A nanobody against a Deinococcus helix-turn-helix protein

The target was a helix-turn-helix domain-containing protein from Deinococcus, or possibly one domain of it: MTGHVPDGVPSLLKVGEVSRVLNVSERRVKVWLERGALAHIQPTGRSGARLVTAEALAAFASHCGLPVDWGAVVLV

The starting binder was a nanobody of 121 residues: QVQLVETGGGLVQPGGSLRLSCAASGFSIEYLVVGWARQVPGKGLEWVSYISDDGSTYYQDSVKGRFTISRDNAKSTVYLQMNSLKPEDTAVYYCATAPDEDKLGSTGASWGQGTQVTVSS

This is the structural model for those sequences.
Amino acid sequence: MTGHVPDGVPSLLKVGEVSRVLNVSERRVKVWLERGALAHIQPTGRSGARLVTAEALAAFASHCGLPVDWGAVVLV
Amino acid sequence: QVQLVETGGGLVQPGGSLRLSCAASGFSIEYLVVGWARQVPGKGLEWVSYISDDGSTYYQDSVKGRFTISRDNAKSTVYLQMNSLKPEDTAVYYCATAPDEDKLGSTGASWGQGTQVTVSS
Repeated sequence: MTGHVPDGVPSLLKVGEVSRVLNVSERRVKVWLERGALAHIQPTGRSGARLVTAEALAAFASHCGLPVDWGAVVLV
Repeated sequence: QVQLVETGGGLVQPGGSLRLSCAASGFSIEYLVVGWARQVPGKGLEWVSYISDDGSTYYQDSVKGRFTISRDNAKSTVYLQMNSLKPEDTAVYYCATAPDEDKLGSTGASWGQGTQVTVSS
């Protein structure tokens, strides 16, 4: 299993939330988004925020063997 | 099962060469940073080299020009070509993977078991 997304985790995560959940820099997350390594959507057009589904994040983390700290989604 | 396995260590004379391999199984290194650290007798663990997922490299000053790191993502393998070896290169060499260069030294890094390199007359 690719890891279950717990209840209470937002279905869509911003770059900062992905950065905290994976414990990596926002710069690293943006590189992964630009390369298509981590799937995302931009519902407000190409100048809008890039959003990652919690399921895509879990699948990416499993593929790369990375731990996921879902509790970090709420931290500042 | 997720693991890293180092091979290619051994005994070599000063001036000689060795090629270390680090093979990942159970996960992909395609989007990860991979590096080599070494445990020198009587010293702590020190970083030798790492290679980012975009191919950017780092080398400790003492190995620049002698060591070359490379990656083959299709084989989930990273190599360290070590040339012009010196007695001070004697160490256990460990492969490590991490999502970011800043995390190679953290508990979030994945580590291999190590391979011994001995440079002696």

The site combined the target's helical residues Arg28, Trp32, Arg35, Phe60, His63 and Cys64 with loop residues around Val24, Ala37 and Leu66. It thus offered positive charge beside an aromatic and aliphatic surface, and the nanobody met it with all three of its binding loops, CDR1, CDR2 and CDR3.

Every structure and every change in binding described here was computed, and none was measured. Each mutant was built on the best design so far, the incumbent, and compared with it. Swaps were always in the binder, which is numbered sequentially along its chain and not by an antibody scheme.

1. Asp53 to Arg and Asp54 to Tyr, both in CDR2, were together predicted to be harmful. Asp53 had formed salt bridges with the target's Arg28 and Arg35, and Asp54 with Arg35. The mutant could not be placed reliably, so its contacts were unknown. Removing both acids and bringing a positive charge up to the arginines probably turned attraction into repulsion.

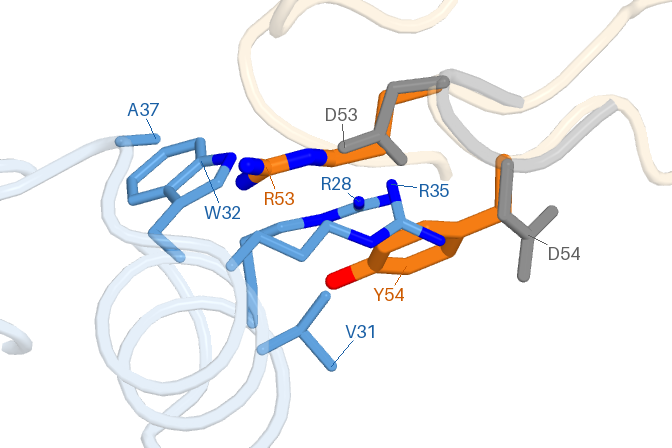
Asp53 to Arg and Asp54 to Tyr, laid onto the earlier design's pose near the target's Arg28, Trp32 and Arg35, with old side chains gray, new ones orange and target residues blue. Each close-up shows one of several predicted models, with close polar atoms joined by dashes; a bond that most other predictions lack is treated as absent in the text.

2. Thr107 to Gly with Gly108 to Leu, in CDR3, made no real difference in silico. Neither original residue had a lasting contact with the target, and nor did Gly107. Leu108 reached the target's Asn23 and Pro67, but this added contact brought the pair no net advantage, and the starting design remained the incumbent.

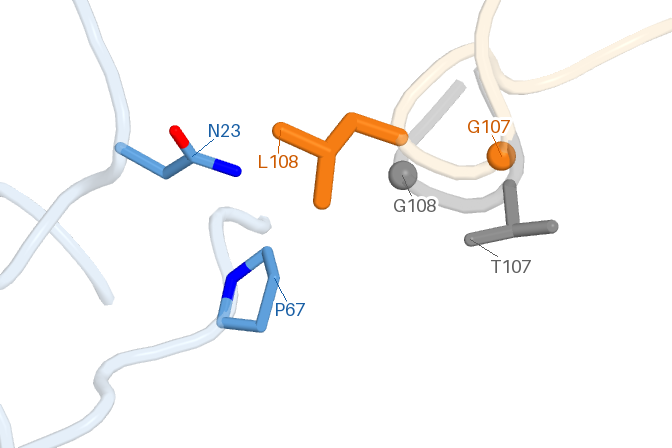
Thr107 to Gly and Gly108 to Leu, with the target's Asn23 and Pro67.

3. Tyr31 to Ile in CDR1, combined with Asp53 to Gln, gave a poorer predicted binder. Tyr31 had lain against the target's Trp32, Ala37, Phe60, His63 and Cys64, with its backbone hydrogen-bonded to Trp32. No dependable pose emerged for the mutant. A short, branched isoleucine would struggle to cover that broad surface, and glutamine lacks the charge for Asp53's salt bridges, so either swap could have been responsible.

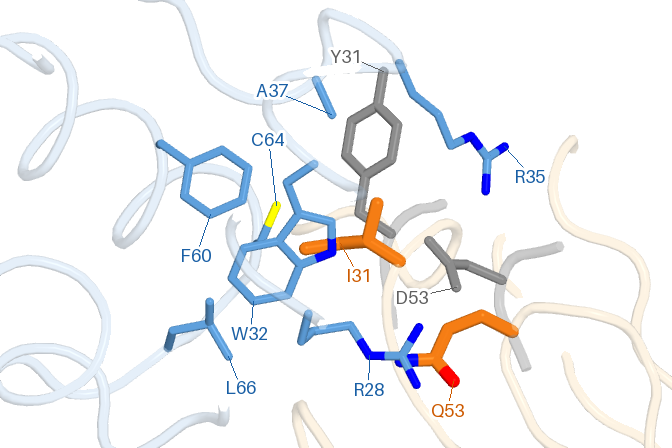
Tyr31 to Ile and Asp53 to Gln, with the target's Arg28, Trp32, Arg35, Phe60 and Cys64.

4. With Pro99 to Tyr and Asp100 to Arg in CDR3, the nanobody was less likely to bind, by the model. Pro99 had nestled against the target's Val24, Trp32 and Leu66 and made a backbone hydrogen bond to Arg28. Asp100 had touched the target's Val24 and hydrogen-bonded to both the side chain and backbone of Ser25. The mutant's position was uncertain. Tyrosine may have been too bulky for the proline's niche, and arginine may have been unwelcome so near the target's Arg28.

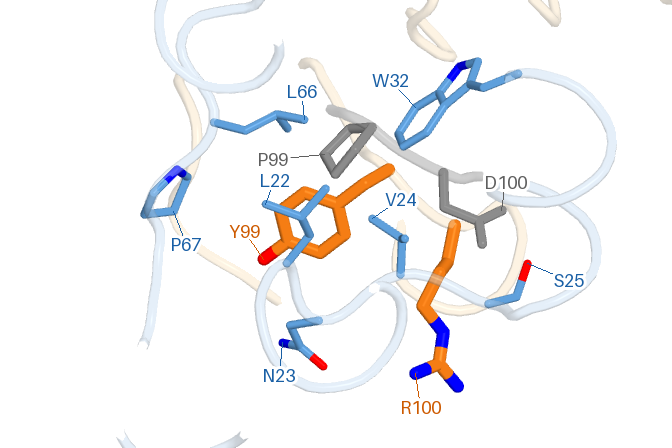
Pro99 to Tyr and Asp100 to Arg, with the target's Val24, Ser25, Trp32 and Leu66.

5. The mutant carrying Glu30 to His in CDR1 and Ser52 to Tyr in CDR2 underperformed in silico. Glu30 had only grazed the target's His63, whereas Ser52 had hydrogen-bonded to the target's Arg28. The model found no convincing arrangement for the new complex. A large ring in place of a small hydroxyl group could have crowded the arginine, although the histidine's share of the loss was unknown.

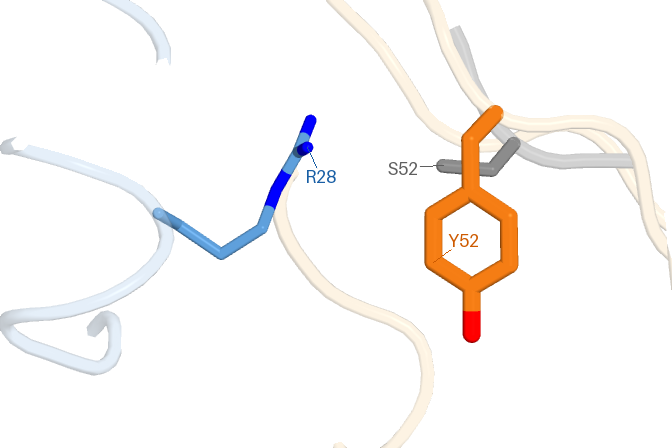
Ser52 to Tyr, with the target's Arg28.

6. Phe27 to Tyr in CDR1 and Glu101 to Asp in CDR3 were predicted to be harmless as a pair, without displacing the incumbent. The tyrosine kept the phenylalanine's contact with the target's Cys64 and extended to Gly65. Aspartate, one carbon shorter than glutamate, lost the salt bridge to the target's Arg28. Either that bridge mattered little or the extra contact offset its loss.

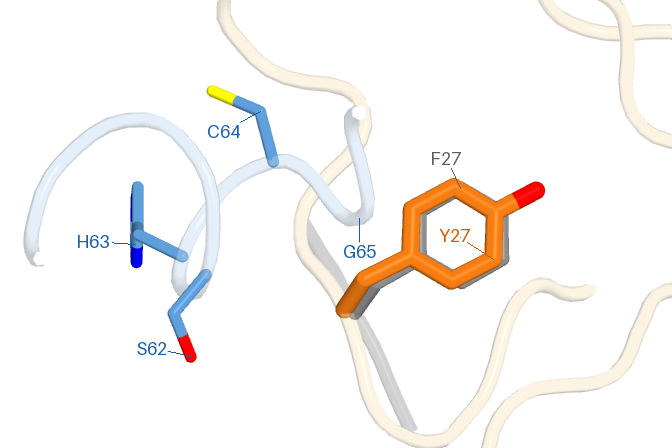
Phe27 to Tyr, with the target's His63, Cys64 and Gly65.

7. Ser28 to Phe in CDR1, with Asp53 to Trp, left predicted binding about where it was, and neither swap was kept. Like the serine, Phe28 rested on the target's His63 and shared a backbone-to-backbone hydrogen bond with it, which needs no particular side chain. Trp53 gave up the salt bridges and instead lay against the target's Arg28, Val31, Trp32 and Arg35. Aromatic rings associate well with arginine, so broad packing may have stood in for charge pairing.

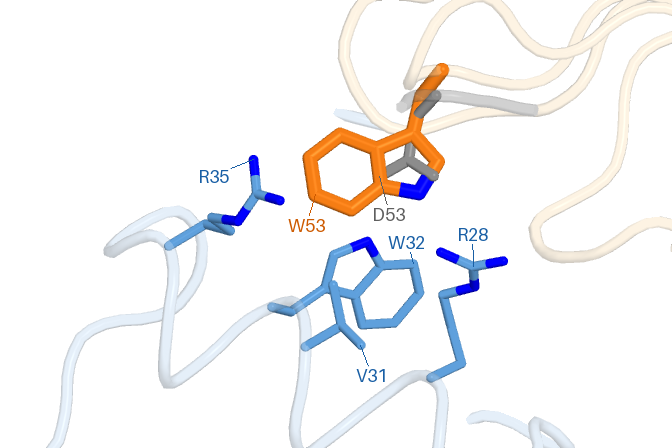
Asp53 to Trp, with the target's Arg28, Val31, Trp32 and Arg35.

8. Asp100 to Gln with Gly108 to Leu outperformed the incumbent in silico, and both swaps were carried forward. Gln100 preserved the hydrogen bonds to the side chain and backbone of the target's Ser25, though not the contact with Val24, so those bonds did not need a negative charge. Leu108 again met the target's Asn23 and Pro67, where glycine had offered nothing. The same leucine had brought no gain in mutant 2, but its partner swap differed, and the credit could not be divided.

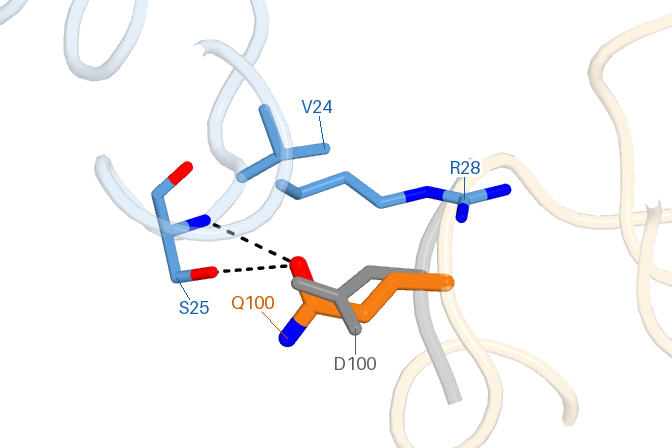
Asp100 to Gln, with the target's Val24, Ser25 and Arg28.

9. Tyr31 to Gly and Leu32 to Ile, neighbors in CDR1, were predicted to be very harmful. In the incumbent, Tyr31 covered the target's Trp32, Ala37, Phe60 and Cys64 and made backbone hydrogen bonds to Arg28 and Trp32, while the binder's Leu32 touched the target's Leu66. The mutant had no trustworthy pose. Deleting the ring probably left a hydrophobic patch uncovered, and the change in branching next door may have compounded it.

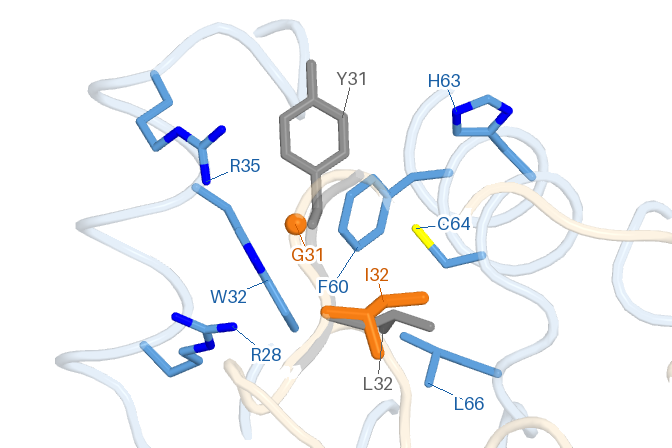
Tyr31 to Gly and Leu32 to Ile, laid onto the earlier design's pose near the target's Trp32, Phe60, Cys64 and Leu66.

10. Tyr31 to Trp, together with Asp102 to Gly in CDR3, produced a better predicted binder, which became the incumbent. Trp31 retained the tyrosine's backbone hydrogen bonds and packing, and also reached the target's Arg35. Position 102 had no persistent contact before or after, but nearby Gln100 now leaned on the target's Arg28, and Lys103 gained a hydrogen bond to the backbone of the target's Asn23. The larger ring may have filled the patch better, and the glycine may have let CDR3 settle differently.

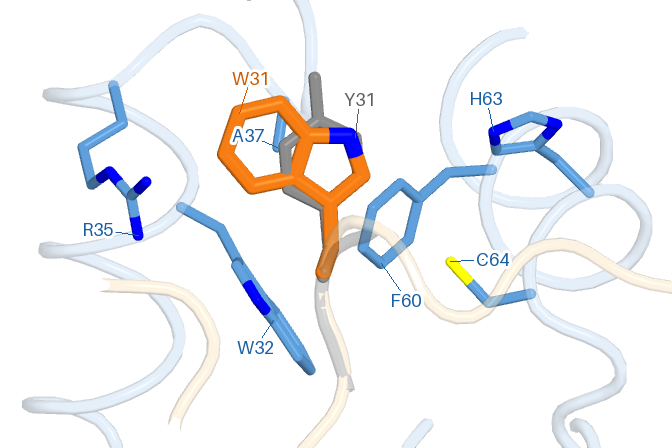
Tyr31 to Trp, with the target's Trp32, Arg35, Ala37, Phe60 and Cys64.

11. Trp31 to Tyr and Gln100 to Asp, which restored the starting residues, made the nanobody much less likely to bind, by the model. Tyr31 touched the same target residues as the tryptophan but lost the backbone hydrogen bond to Arg28. Asp100 kept the glutamine's contacts with the target's Ser25 and Arg28 and even added a salt bridge to the target's Arg27. These contacts did not explain so large a drop, though the result supported keeping Trp31 and Gln100 as a pair.

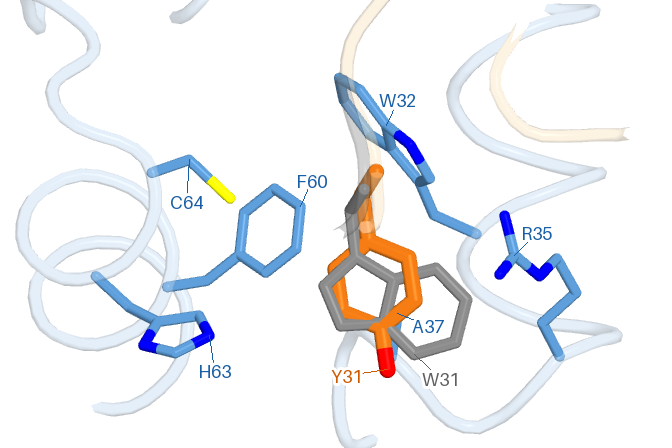
Trp31 to Tyr, with the target's Trp32, Arg35, Ala37, Phe60 and Cys64.

12. Asp53 to Gly, with Lys103 to Asn in CDR3, underperformed badly in silico. Asp53 had been paired with the target's Arg28 and Arg35, and Lys103 had lain along the target's Asn23, hydrogen-bonding to its side chain and backbone. The mutant could not be positioned with any assurance. Glycine offered neither aspartate's charge nor tryptophan's surface, and asparagine lacked lysine's reach, so both loops may have lost their hold.

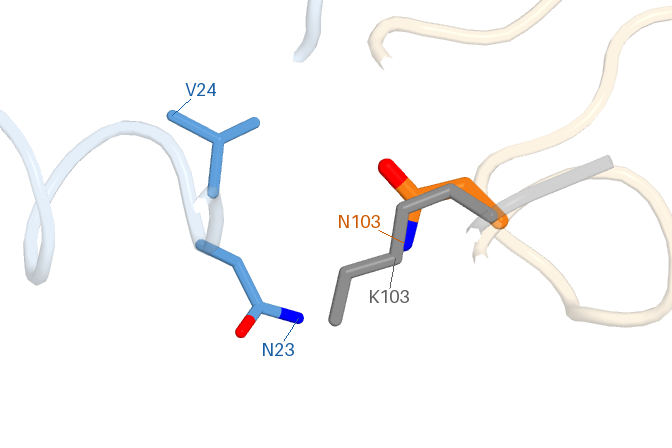
Lys103 to Asn, with the target's Asn23 and Val24.

13. Leu32 to Gly combined with Asp53 to Val gave a far poorer predicted binder. The leucine had been tucked against the target's Cys64 and Leu66, and the aspartate had again bridged Arg28 and Arg35. Where this mutant would sit was unclear. Glycine presumably left a gap at a hydrophobic contact, while valine, small and uncharged, had little to offer the arginines.

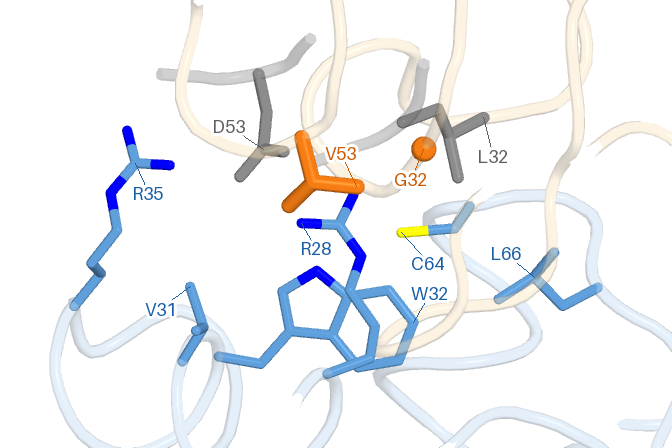
Leu32 to Gly and Asp53 to Val, laid onto the earlier design's pose near the target's Arg28, Arg35, Cys64 and Leu66.

14. Ala98 to Gly and Thr107 to Gly, both in CDR3, were together predicted to be helpful and passed into the incumbent. Neither old residue had held a contact with the target. Gly98 made none either, and Gly107 only brushed the target's Gly65, Leu66 and Pro67. The larger change was at Leu108, which left the target's Asn23, settled against Gly65 and Leu66, and formed a backbone-to-backbone hydrogen bond with Gly65. Meanwhile Gln100 lost its bond to the side chain of the target's Ser25. The glycines probably allowed the loop to reshape, although Gly107 with Leu108 had not been enough in mutant 2.

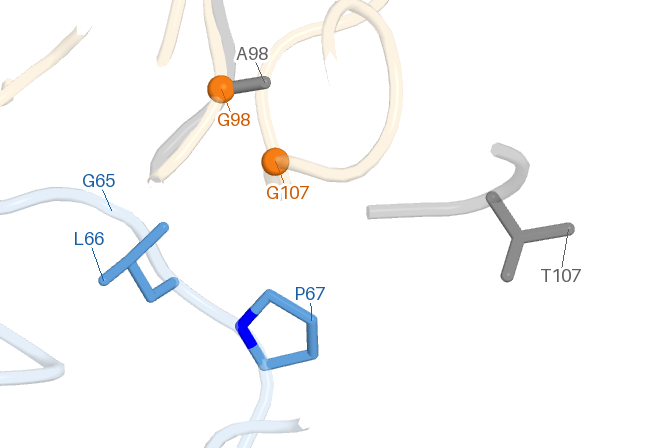
Ala98 to Gly and Thr107 to Gly, with the old binder laid onto the new pose beside the target's Gly65, Leu66 and Pro67.

15. Asp54 to Ser, with Gly105 to Asn in CDR3, was neutral by the model, and the incumbent stood. By now Asp54 only skimmed the target's Arg35, its early salt bridge gone, and serine did the same. Position 105 stayed out of steady contact with either residue. Both positions appeared peripheral in this pose.

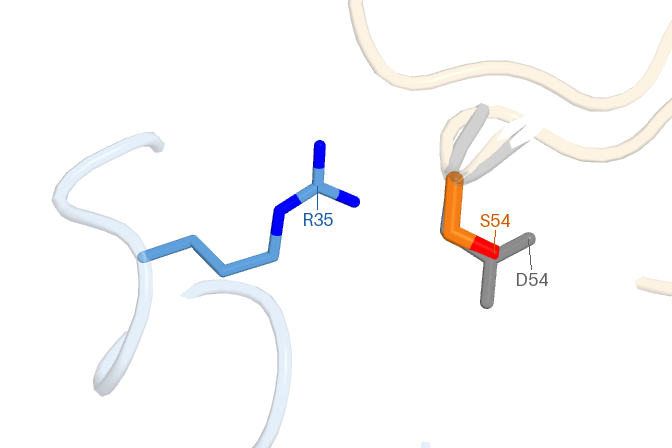
Asp54 to Ser, with the target's Arg35.

16. Trp31 to Tyr and Gln100 to Asp, now made in the incumbent carrying Gly98 and Gly107, gave a poorer predicted binder. Tyr31 kept the backbone hydrogen bonds but no longer reached the target's Arg35. Gln100 had rested against the target's Val24 and Arg28 and hydrogen-bonded to the backbone of Ser25, whereas Asp100 made only glancing contact with Ser25 and Arg28. Shorter reach at both positions was a plausible cause here, though it did not account for the larger loss in mutant 11.

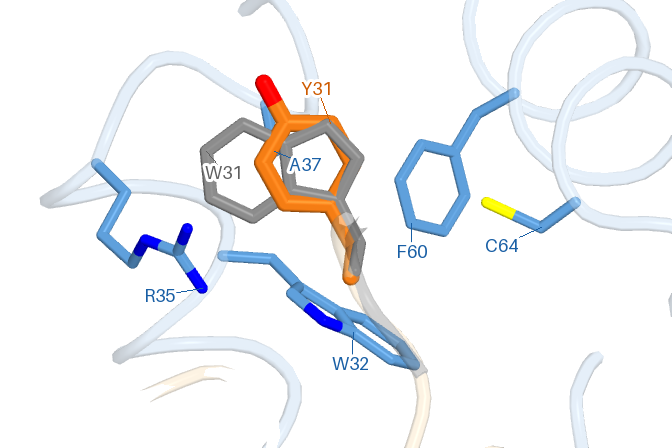
Trp31 to Tyr, with the target's Trp32, Arg35, Ala37, Phe60 and Cys64.

17. Phe27 to His with Trp31 to Tyr was predicted to be very harmful. His27 kept the contacts with the target's Cys64 and Gly65 and added a hydrogen bond to the backbone of Ser62. Tyr31 retained its backbone hydrogen bonds but stopped packing against the target's Trp32, and Leu108 lost touch with the target's Leu66. Looser hydrophobic packing may have outweighed the new bond. Every return to Tyr31 had lost ground, which pointed toward tryptophan, but that swap was never made alone.

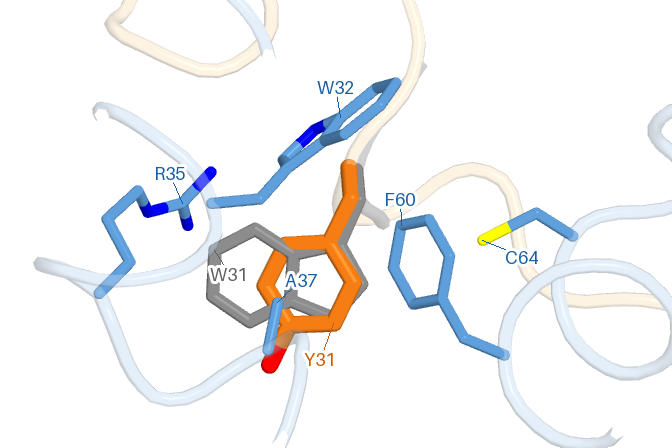
Trp31 to Tyr, with the target's Trp32, Arg35, Ala37, Phe60 and Cys64.

The best design overall was mutant 14, which carried Tyr31 to Trp, Ala98 to Gly, Asp100 to Gln, Asp102 to Gly, Thr107 to Gly and Gly108 to Leu. It was a far better predicted binder than the start, although confidence in its modelled interface was only moderate.

Its sequence was: QVQLVETGGGLVQPGGSLRLSCAASGFSIEWLVVGWARQVPGKGLEWVSYISDDGSTYYQDSVKGRFTISRDNAKSTVYLQMNSLKPEDTAVYYCATGPQEGKLGSGLASWGQGTQVTVSS

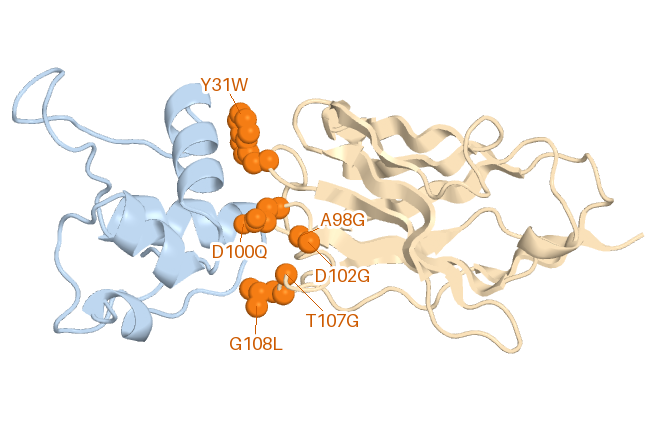
The whole final complex, with the target pale blue, the binder pale orange and the side chains that differ from the start shown as orange spheres.

The predictions favored a binder that covered the target's hydrophobic surface while accommodating its arginines. Because swaps came in pairs, the preferences at single positions remain inferences. In CDR1, they favored a large aromatic at 31, preferably tryptophan, over the target's Trp32, Arg35, Ala37, Phe60 and Cys64. Beside it they favored leucine at 32 against the target's Cys64 and Leu66, and phenylalanine or tyrosine at 27. Position 28 held the target's His63 through its backbone and accepted serine or phenylalanine. In CDR2, position 53 suited aspartate to pair with the target's Arg28 and Arg35, with tryptophan tolerated as an alternative.

In CDR3, the predictions favored Pro99 against the target's Val24, Trp32 and Leu66, Gln100 at Ser25, Lys103 along Asn23, and Leu108 against the loop from Gly65 to Pro67. Glycines at 98, 102 and 107 accompanied the gains, perhaps by letting those residues seat. The predictions argued against shrinking the binder's residues at 31 or 32, adding bulk at 52 or 99, placing arginine at 53 or 100, and leaving 53 with neither a negative charge nor a broad ring. An extra salt bridge or hydrogen bond was no guarantee of better predicted binding.